**Reading a Nanobody Interface One Edit at a Time**

The target is a DNA alkylation repair protein from Bacteroidota, and the binder is a nanobody that meets it mainly through its CDR loops. Structures and outcomes alike are computed: the direction of every binding change is a prediction that no measurement has confirmed. Residues are numbered sequentially along each chain, not by an antibody scheme.

Target sequence: MSTDLSIHAQLQAIKARLQAEASPEAGKSAAYFIPGIQKQYGVRMPVLNEIANLFKSGGLPLADALWIEGSHEEQLLAARIIGKLGRKDPEAVLERIERYSAGINNWAVCDALGMQAIHGIREKYQVELFALAHRLAMAESIWQRRLALVLVQWYTRHTHLVPEIEALVTVLENDEAYYVQKAISWIKRNLSKKK

Starting nanobody: QVQLQESGGGLVQAGGSLRLTCALSERTDNIDELGWFRQPPGKEREFVASLILLNRSTHYTDSVKGRFTISRDNAENTLYLQMNSLKTEDTAVYYCAAEKPSGSRPIPVADYWGQGTQVTVSS

Predicted structure:
């Protein structure tokens, strides 16, 4: 796709591709495994990964437009496109992750923001990501509290950061939300594999 | 590979109690979560309770909170469901289930299932 296309044209091309790739079977499968999806096309992840690669040059403006459209697939694409920016705009990436997090309604979009969206900044901006995680851990939304944990789970492989991960887990250890406790379990299992 | 075997089902009067037992064939080293599901007559299987092993958190469907308690005996490799204040609506086949580590999957997509044990609550 040409990098000269307007954001609107890129968005319309993506929507057309999502409509063309829609599958009732994929939609039923996603709804079964991902409670909370409110709006979707029914498109399988390999197709979404391909679309994200094809349109990665759209950057933050395209990611914002996709997020506003608000389907499940568009939100997953927004997270993936943000993650493909590399290190170019870490403050803007952090700002989007925090702002988008208010609209999370399921574990898959939560984890896409916490894993894919941070791919370009996680190696150099751990201080800022932990600061964001501590703010999200205090949120009323269970998905924002889960996102706090997902944002730092990659660092379980970094021994010097383990005390900071454990501090965040302690903040949330008595949280009553199922999906927060599942993320804690995920972190604890990853920490137990350090040999 | 974990094999699960339920026992302790039976006929009980409303208001009564029953304890279900699930024997696991081996240690739970590669299991993230244990749970109980039930299938009422003519209905689909539904979640009842779960125990996340590493952080020992328990979760219950709303209709059983305060009446049912999930617990585990590590030494006996056994999962329990203590059911108190039973209602006729609790009549179902009860299944023990186990989930492998998947990170973010909900318990309703369990990897291993028992054969089921019938619980019948009469009025």
């Amino acid at each position: 796709m040409s990098t000269d296309l307007s954001i609107h044209a890129q968005l319309q091309a993506i929507k057309a591709r999502l409509q063309a790739e829609a599958s009732p079977e994929a939609g039923k499968s996603a709804a079964y495994f991902i409670p909370g999806i409110q709006k979707q096309y029914g498109v399988r992840m390999p197709v979404l990964n391909e679309i994200a690669n094809l349109f990665k040059s759209g950057g933050l403006p395209l990611a914002d437009a996709l997020w506003i459209e608000g389907s499940h697939e568009e939100q997953l694409l927004a997270a993936r496109i943000i993650g493909k920016l590399g290190r170019k705009d870490p403050e803007a990436v952090l700002e989007r992750i925090e702002r988008y997090s208010a609209g999370i309604n399921n574990w898959a979009v939560c984890d896409a923001l916490g894993m894919q969206a941070i791919h370009g900044i996680r190696e150099k901006y751990q201080v800022e990501l932990f600061a964001l995680a501590h703010r999200l851990a205090m949120a009323e939304s269970i998905w924002q509290r889960r996102l706090a944990l997902v944002l730092v789970q990659w660092y379980t492989r970094h021994t010097h950061l383990v005390p900071e991960i454990e501090a965040l887990v302690t903040v949330l250890e008595n949280d009553e939300a199922y999906y927060v406790q599942k993320a804690i379990s995920w972190i604890k299992r990853n920490l137990s594999k350090k040999k | 590979q974990v094999q699960l075997q339920e026992s302790g089902g039976g006929l009980v009067q409303a208001g009564g109690s029953l304890r279900l037992t699930c024997a696991l064939s081996e240690r739970t080293d590669n299991i993230d979560e244990l749970g109980w599901f039930r299938q009422p007559p003519g209905k689909e299987r539904e979640f009842v309770a779960s125990l996340i092993l590493l952080n020992r958190s328990t979760h219950y469907t709303d209709s059983v909170k305060g009446r049912f308690t999930i617990s585990r005996d590590n030494a006996e490799n056994t999962l329990y469901l203590q059911m108190n204040s039973l209602k006729t609506e609790d009549t179902a086949v009860y299944y023990c289930a186990a989930e492998k580590p998947s990170g973010s999957r909900p318990i309703p997509v369990a990897d291993y299932w028992g054969q089921g044990t019938q619980v019948t609550v009469s009025s």

The site is mostly helical, mixing aromatic residues (Y32, F33, W107, Y178, Y179, W186) with basic ones (R146, K182, K188, R189) and a few acids, among them D111 and E173. In the starting model, CDR1 places D32 and E33 near K182, CDR2 lies over Y178, Q181, K182 and K188, and CDR3 reaches from K182 to W107 and F33. Each variant below is compared with the parent, meaning the best design so far.

1. Verdict on V109→F? Binder V109 sits in CDR3, where its small greasy side chain rests against target F33. The edit replaces it with a large aromatic ring.
Result: Beneficial, by prediction; this variant becomes the parent. F109 now touches both F33 and W107, and binder S104 gains hydrogen bonds to R146, while D32 loses its contacts with K182 and S185. The likely reason is that a broad aromatic side chain suits an aromatic patch.

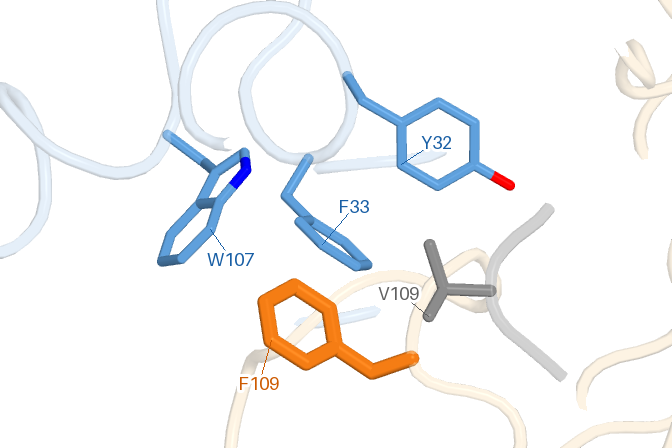
Close-up of V109→F with target residues Y32, F33 and W107; the old side chain is gray, the new one orange and the target blue. Throughout, dashed lines are the polar contacts of just the one model drawn; the text counts only contacts that most of the models share.

2. How does F109→T change binding to the target? In the parent, CDR3 residue F109 packs against F33 and W107. Threonine is smaller and more polar.
Result: It is predicted to erode binding, so the parent stays. T109 leaves both aromatics and touches only Y32. D32 regains its salt bridge with K182 and its hydrogen bond to S185, but this doesn't rescue the variant. Losing aromatic surface probably costs more.

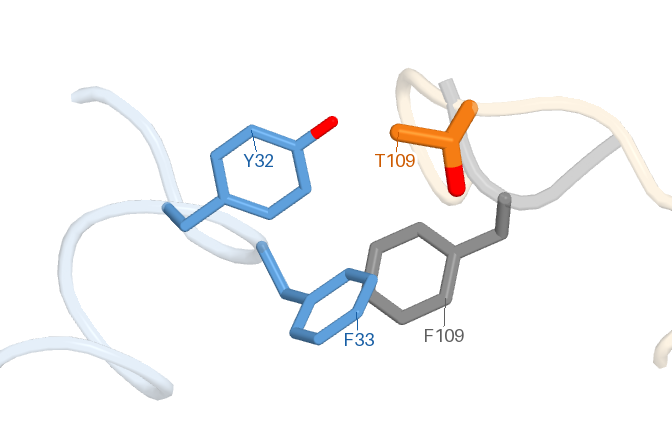
Close-up of F109→T with target residues Y32 and F33, the old binder laid onto the new pose.

3. Does G103→D improve binding, or is it a liability? Binder G103, in CDR3, has no side chain and makes only slight contact with K182 and W186. Aspartate adds a negative charge close to basic R146.
Result: It's a liability, according to the model, and the parent stays. D103 packs against W186 and its backbone hydrogen-bonds to R146, but the neighboring S104 loses its own backbone bond to R146 and its contact with W186. The new contacts may simply replace old ones; they don't fully explain the drop.

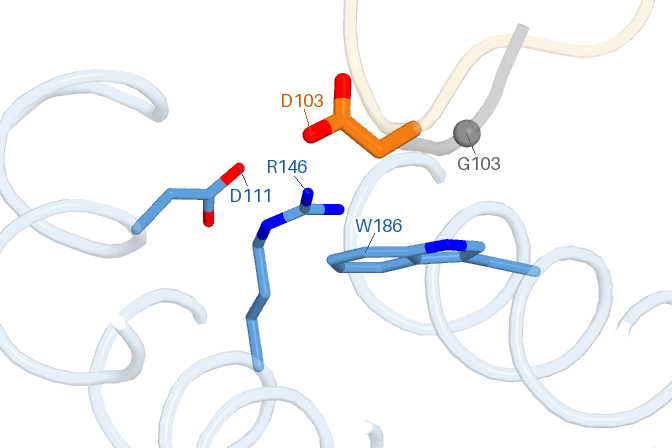
Close-up of G103→D with target residues D111, R146 and W186.

4. Is the N55→Q variant a stronger binder than the parent? N55 lies in CDR2, where its side chain hydrogen-bonds to Q181, including the backbone, and packs against S185. Glutamine keeps the amide and adds length.
Result: Yes, stronger, by prediction, and it becomes the parent. Q55 hydrogen-bonds to E173, Q181 and K188, and packs on I184 as well. The longer side chain likely lets the same polar group serve more partners.

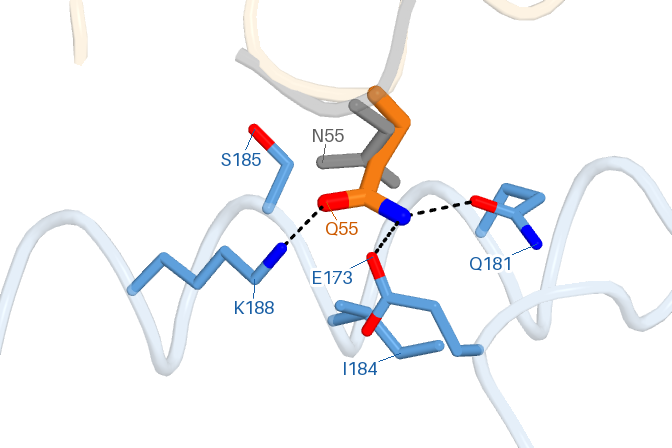
Close-up of N55→Q with target residues E173, Q181, I184, S185 and K188.

5. Verdict on D32→E? D32, in CDR1, forms a salt bridge with R189 in this parent. Glutamate keeps the negative charge on a longer side chain.
Result: Detrimental, the prediction says, and the parent stays. E32 packs against K182 and R189 and hydrogen-bonds to S185, but the salt bridge is gone. Its loss may explain the result, although the backbones of I31 and R105 gain hydrogen bonds to R189 and K182.

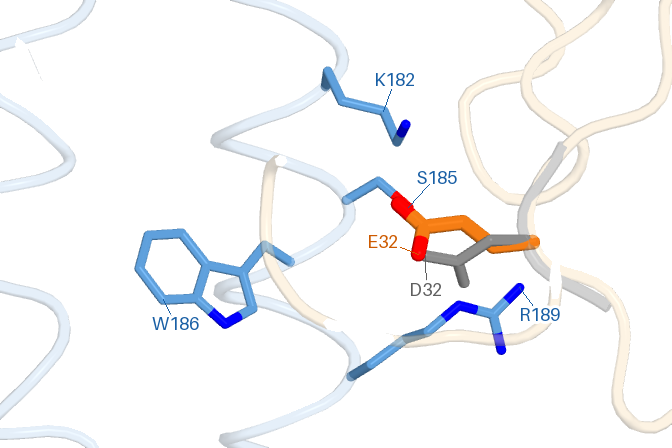
Close-up of D32→E with target residues K182, S185, W186 and R189.

6. How does P108→Y change binding to the target? P108 is in CDR3, next to F109, and packs against Y32 and F33. Tyrosine brings a larger, aromatic side chain.
Result: It is expected to boost binding, and the variant becomes the parent. Y108 keeps Y32 and F33 and adds P35, while Q55 also picks up a contact with S185. The wider aromatic surface is the probable benefit.

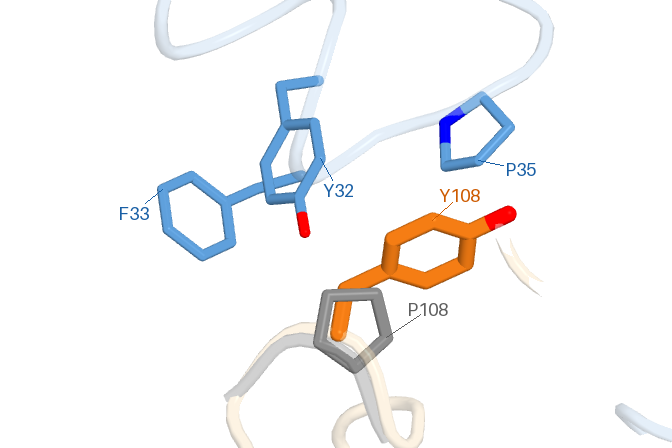
Close-up of P108→Y with target residues Y32, F33 and P35.

7. Does Q55→H improve binding, or is it a liability? Q55, in CDR2, hydrogen-bonds to E173, Q181 and K188 and packs against I184, S185 and K188. Histidine is still polar, but it swaps the flexible amide for a ring.
Result: It's a liability in the prediction, so the parent stays. H55 still packs on I184 and S185, but all three hydrogen bonds disappear, along with the contact with K188. That loss of polar contacts is the likely cause.

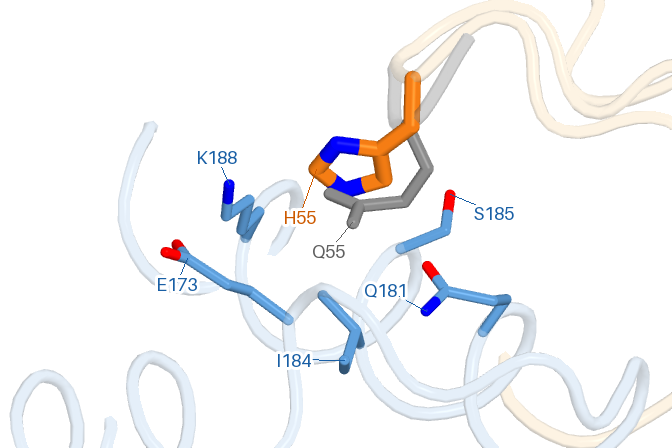
Close-up of Q55→H with target residues E173, Q181, I184, S185 and K188.

8. Is the I107→K variant a stronger binder than the parent? I107 sits in CDR3, and its backbone hydrogen-bonds to Y178. Lysine puts a long, charged side chain in place of a greasy one.
Result: No, far weaker, by prediction; the parent stays. The backbone bond is lost, and K107 has only marginal contact with Y178. Nearby, S104 loses its side-chain hydrogen bond to R146, P106 its contact with Y178, and F109 its contact with W107. The edit seems to disturb the whole loop, not one contact.

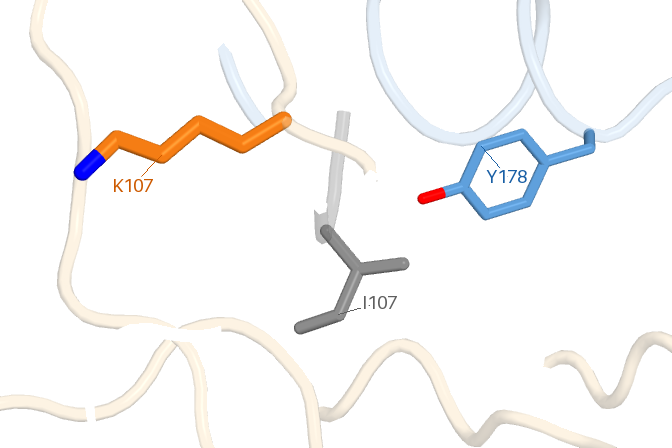
Close-up of I107→K with target residue Y178.

9. Verdict on E33→I? E33, in CDR1, does several jobs at once: it hydrogen-bonds to Y178, packs against it, and forms a salt bridge with K182. Isoleucine is greasy and uncharged.
Result: Strongly detrimental, according to the computation, and the parent stays. The model doesn't settle on a reliable pose, so there are no new contacts to read. Isoleucine can't supply the charge or the hydrogen bond, which probably matters here.

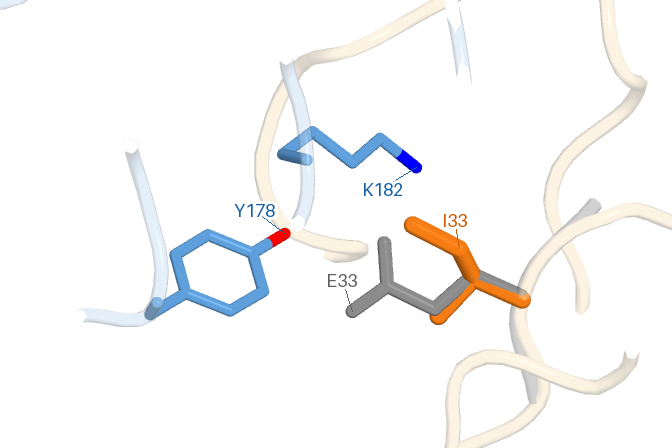
Close-up of E33→I with target residues Y178 and K182, the variant laid onto the earlier design's pose.

10. How does I107→P change binding to the target? The parent still has I107, with its backbone hydrogen bond to Y178. Proline is greasy too, but it has a constrained backbone.
Result: It is predicted to erode binding badly, and the parent stays. P107 packs against Y178 and Y179, yet the backbone bond is gone. S104 loses its hydrogen bonds to R146, and R105 its contact with W107. Lysine at this position also lost the bond to Y178, so that bond may be important.

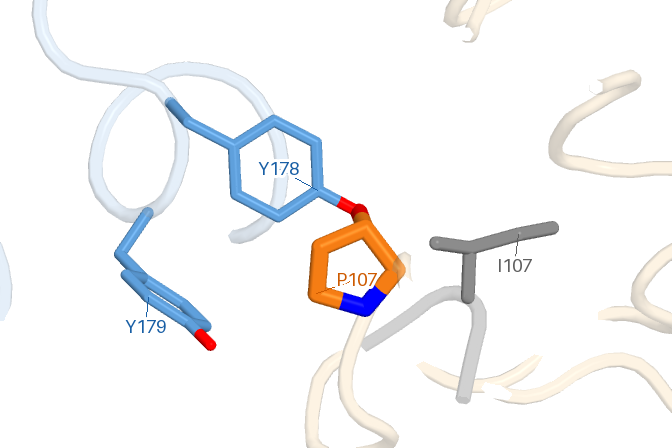
Close-up of I107→P with target residues Y178 and Y179.

11. Does Y108→W improve binding, or is it a liability? Y108, in CDR3, packs against Y32, F33 and P35. Tryptophan is another large aromatic residue.
Result: Neither; it's predicted neutral, and the parent stays. W108 touches the same three residues, and the only listed loss is Q55's contact with S185. Either aromatic appears to fill this role.

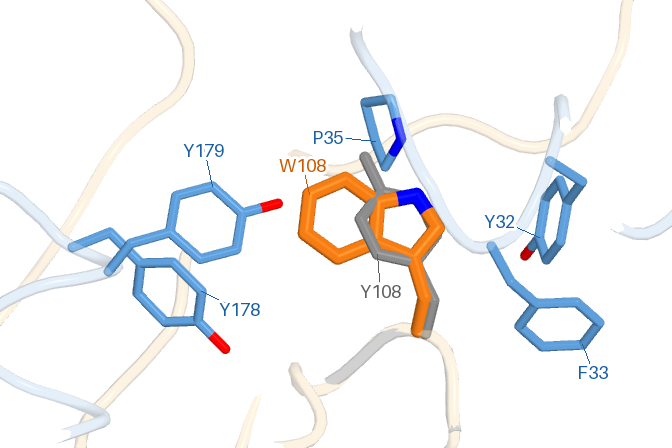
Close-up of Y108→W with target residues Y32, F33, P35, Y178 and Y179.

12. Is the Q55→E variant a stronger binder than the parent? Q55 makes its hydrogen bonds to E173, Q181 and K188 from CDR2. Glutamate is nearly the same size but carries a negative charge.
Result: No, weaker, by prediction, so the parent stays. E55 gains a salt bridge with K188 and still packs on I184, S185 and K188, but it loses the hydrogen bonds to E173 and Q181. A negative charge near acidic E173 is probably unwelcome.

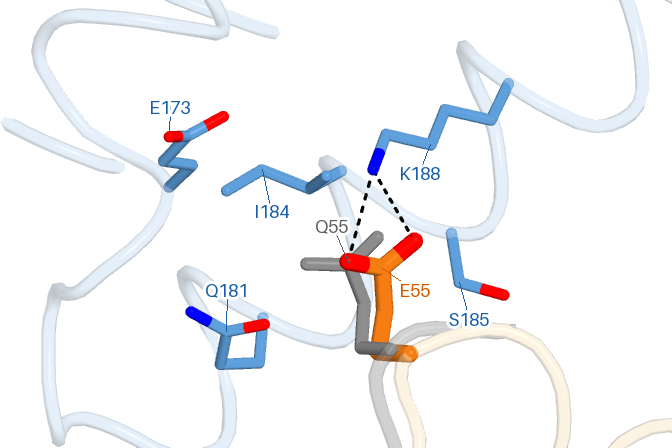
Close-up of Q55→E with target residues E173, Q181, I184, S185 and K188.

13. Verdict on D32→E, now that the parent carries Y108? D32, in CDR1, again forms a salt bridge with R189, and the edit again lengthens the acid.
Result: Neutral, as predicted here, and the parent stays. E32 makes the same contacts as before: packing on K182 and R189, and a hydrogen bond to S185. R105's backbone also bonds to K182. The contacts don't explain why the same edit looked worse in the earlier parent, so the cost of glutamate is uncertain.

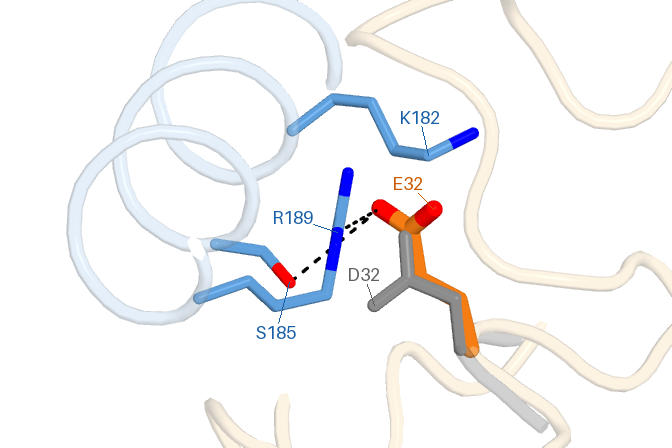
Close-up of D32→E with target residues K182, S185 and R189.

14. How does F109→D change binding to the target? F109, in CDR3, packs against F33 and W107. Aspartate is small and negatively charged.
Result: It is modelled as eroding binding, and the parent stays. D109 still touches F33 but loses W107, while R105's backbone gains a hydrogen bond to K182. A small charged group is likely a poor substitute for an aromatic ring here.

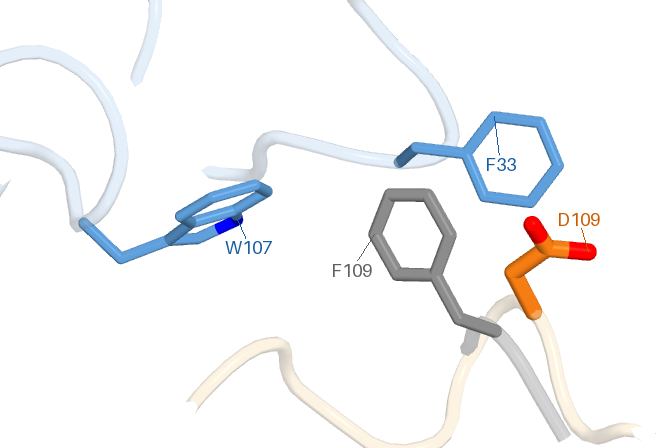
Close-up of F109→D with target residues F33 and W107.

15. Does F109→N improve binding, or is it a liability? The same CDR3 phenylalanine, packed on F33 and W107, now gives way to asparagine, which is small and polar but uncharged.
Result: It's a liability, by prediction, and the parent stays. N109 keeps F33 and loses W107, just as aspartate did. Charge is therefore unlikely to be the whole problem; the missing aromatic bulk fits both results.

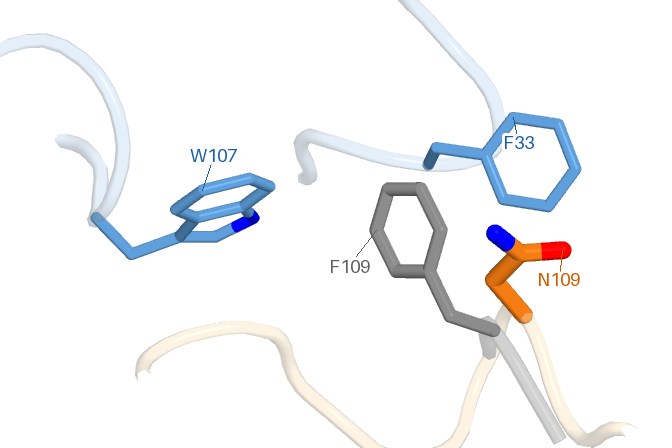
Close-up of F109→N with target residues F33 and W107.

16. Is the P101→I variant a stronger binder than the parent? P101, in CDR3, packs against the side of the site at R189. Isoleucine is also greasy, but more flexible.
Result: No, equivalent, the prediction says; the parent stays. I101 packs against R189 as proline did. One greasy side chain seems to do as well as the other.

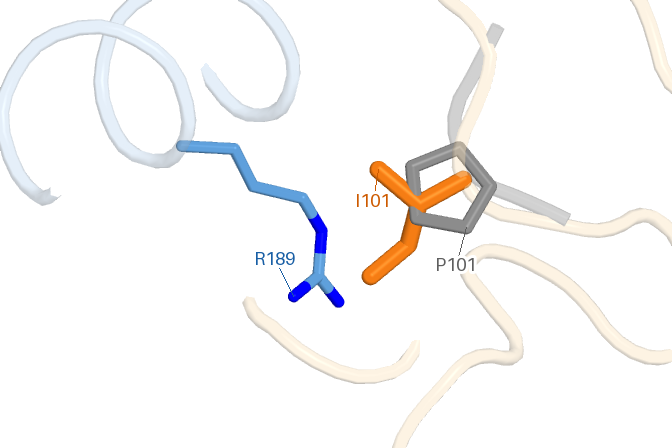
Close-up of P101→I with target residue R189.

17. Verdict on I52→Y? I52, in CDR2, packs against Y178, Q181 and K182. Tyrosine is larger and aromatic, with a polar hydroxyl.
Result: Strongly detrimental, by prediction, and the parent stays. No trustworthy pose emerges, so the contacts can't say why. The extra bulk may be hard to accommodate in a spot that isoleucine fills.

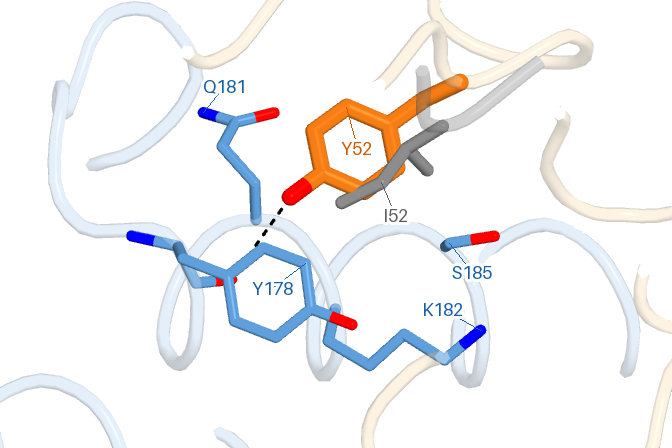
Close-up of I52→Y with target residues Y178, Q181, K182 and S185.

18. How does E99→Q change binding to the target? E99, in CDR3, forms a salt bridge with K182. Glutamine is similar in size but has no charge.
Result: It is predicted to leave binding as is, and the parent stays. Q99 hydrogen-bonds to K182 instead, while Q55 loses its contact with S185. A polar partner for K182 seems to be enough at this position.

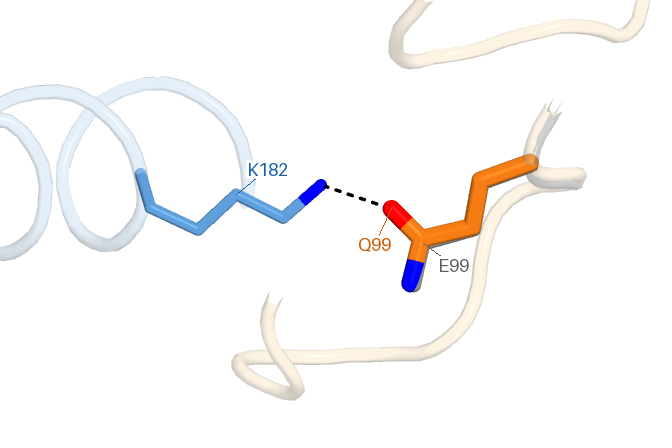
Close-up of E99→Q with target residue K182.

The overall best is the parent carrying V109→F, N55→Q and P108→Y, and it is predicted to bind far more strongly than the starting design.

Final design: QVQLQESGGGLVQAGGSLRLTCALSERTDNIDELGWFRQPPGKEREFVASLILLQRSTHYTDSVKGRFTISRDNAENTLYLQMNSLKTEDTAVYYCAAEKPSGSRPIYFADYWGQGTQVTVSS

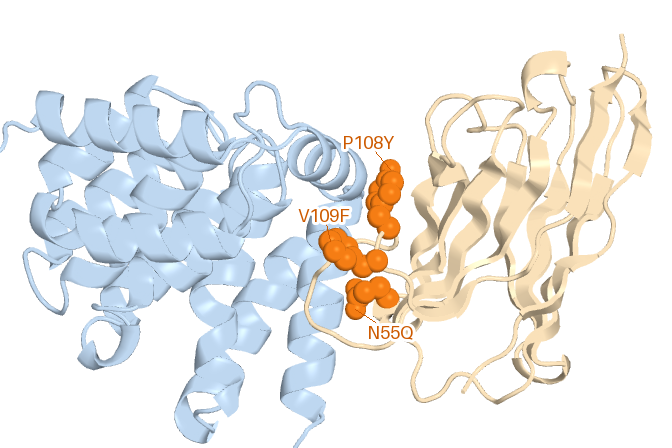
The whole final complex, with the target in pale blue, the binder in pale orange, and the side chains that differ from the start as orange spheres.

What does this target want from a binder? The predictions favor aromatic side chains at the far end of CDR3. At 109, phenylalanine facing F33 and W107 ranks above valine, threonine, aspartate and asparagine. At 108, tyrosine ranks above proline against Y32, F33 and P35, and tryptophan does about as well. In CDR2, position 55 favors a long, neutral amide that can reach E173, Q181 and K188; asparagine, histidine and glutamate all rank lower.

Other positions are best left alone. E33 pairs with K182 and Y178, and its one tested replacement, isoleucine, fares very badly. I52 doesn't tolerate tyrosine, and I107 tolerates neither lysine nor proline, both of which lose its backbone bond to Y178. Aspartate at G103 is also disfavored.

Some positions look more forgiving: P101 accepts isoleucine, and E99 accepts glutamine. D32 should stay acidic as a cautious default, since only glutamate was tried there and its result depended on the parent. Overall, the predictions favor broad aromatic contact at one end of the site, well-matched polar contacts at the other, and an undisturbed CDR3 backbone between them.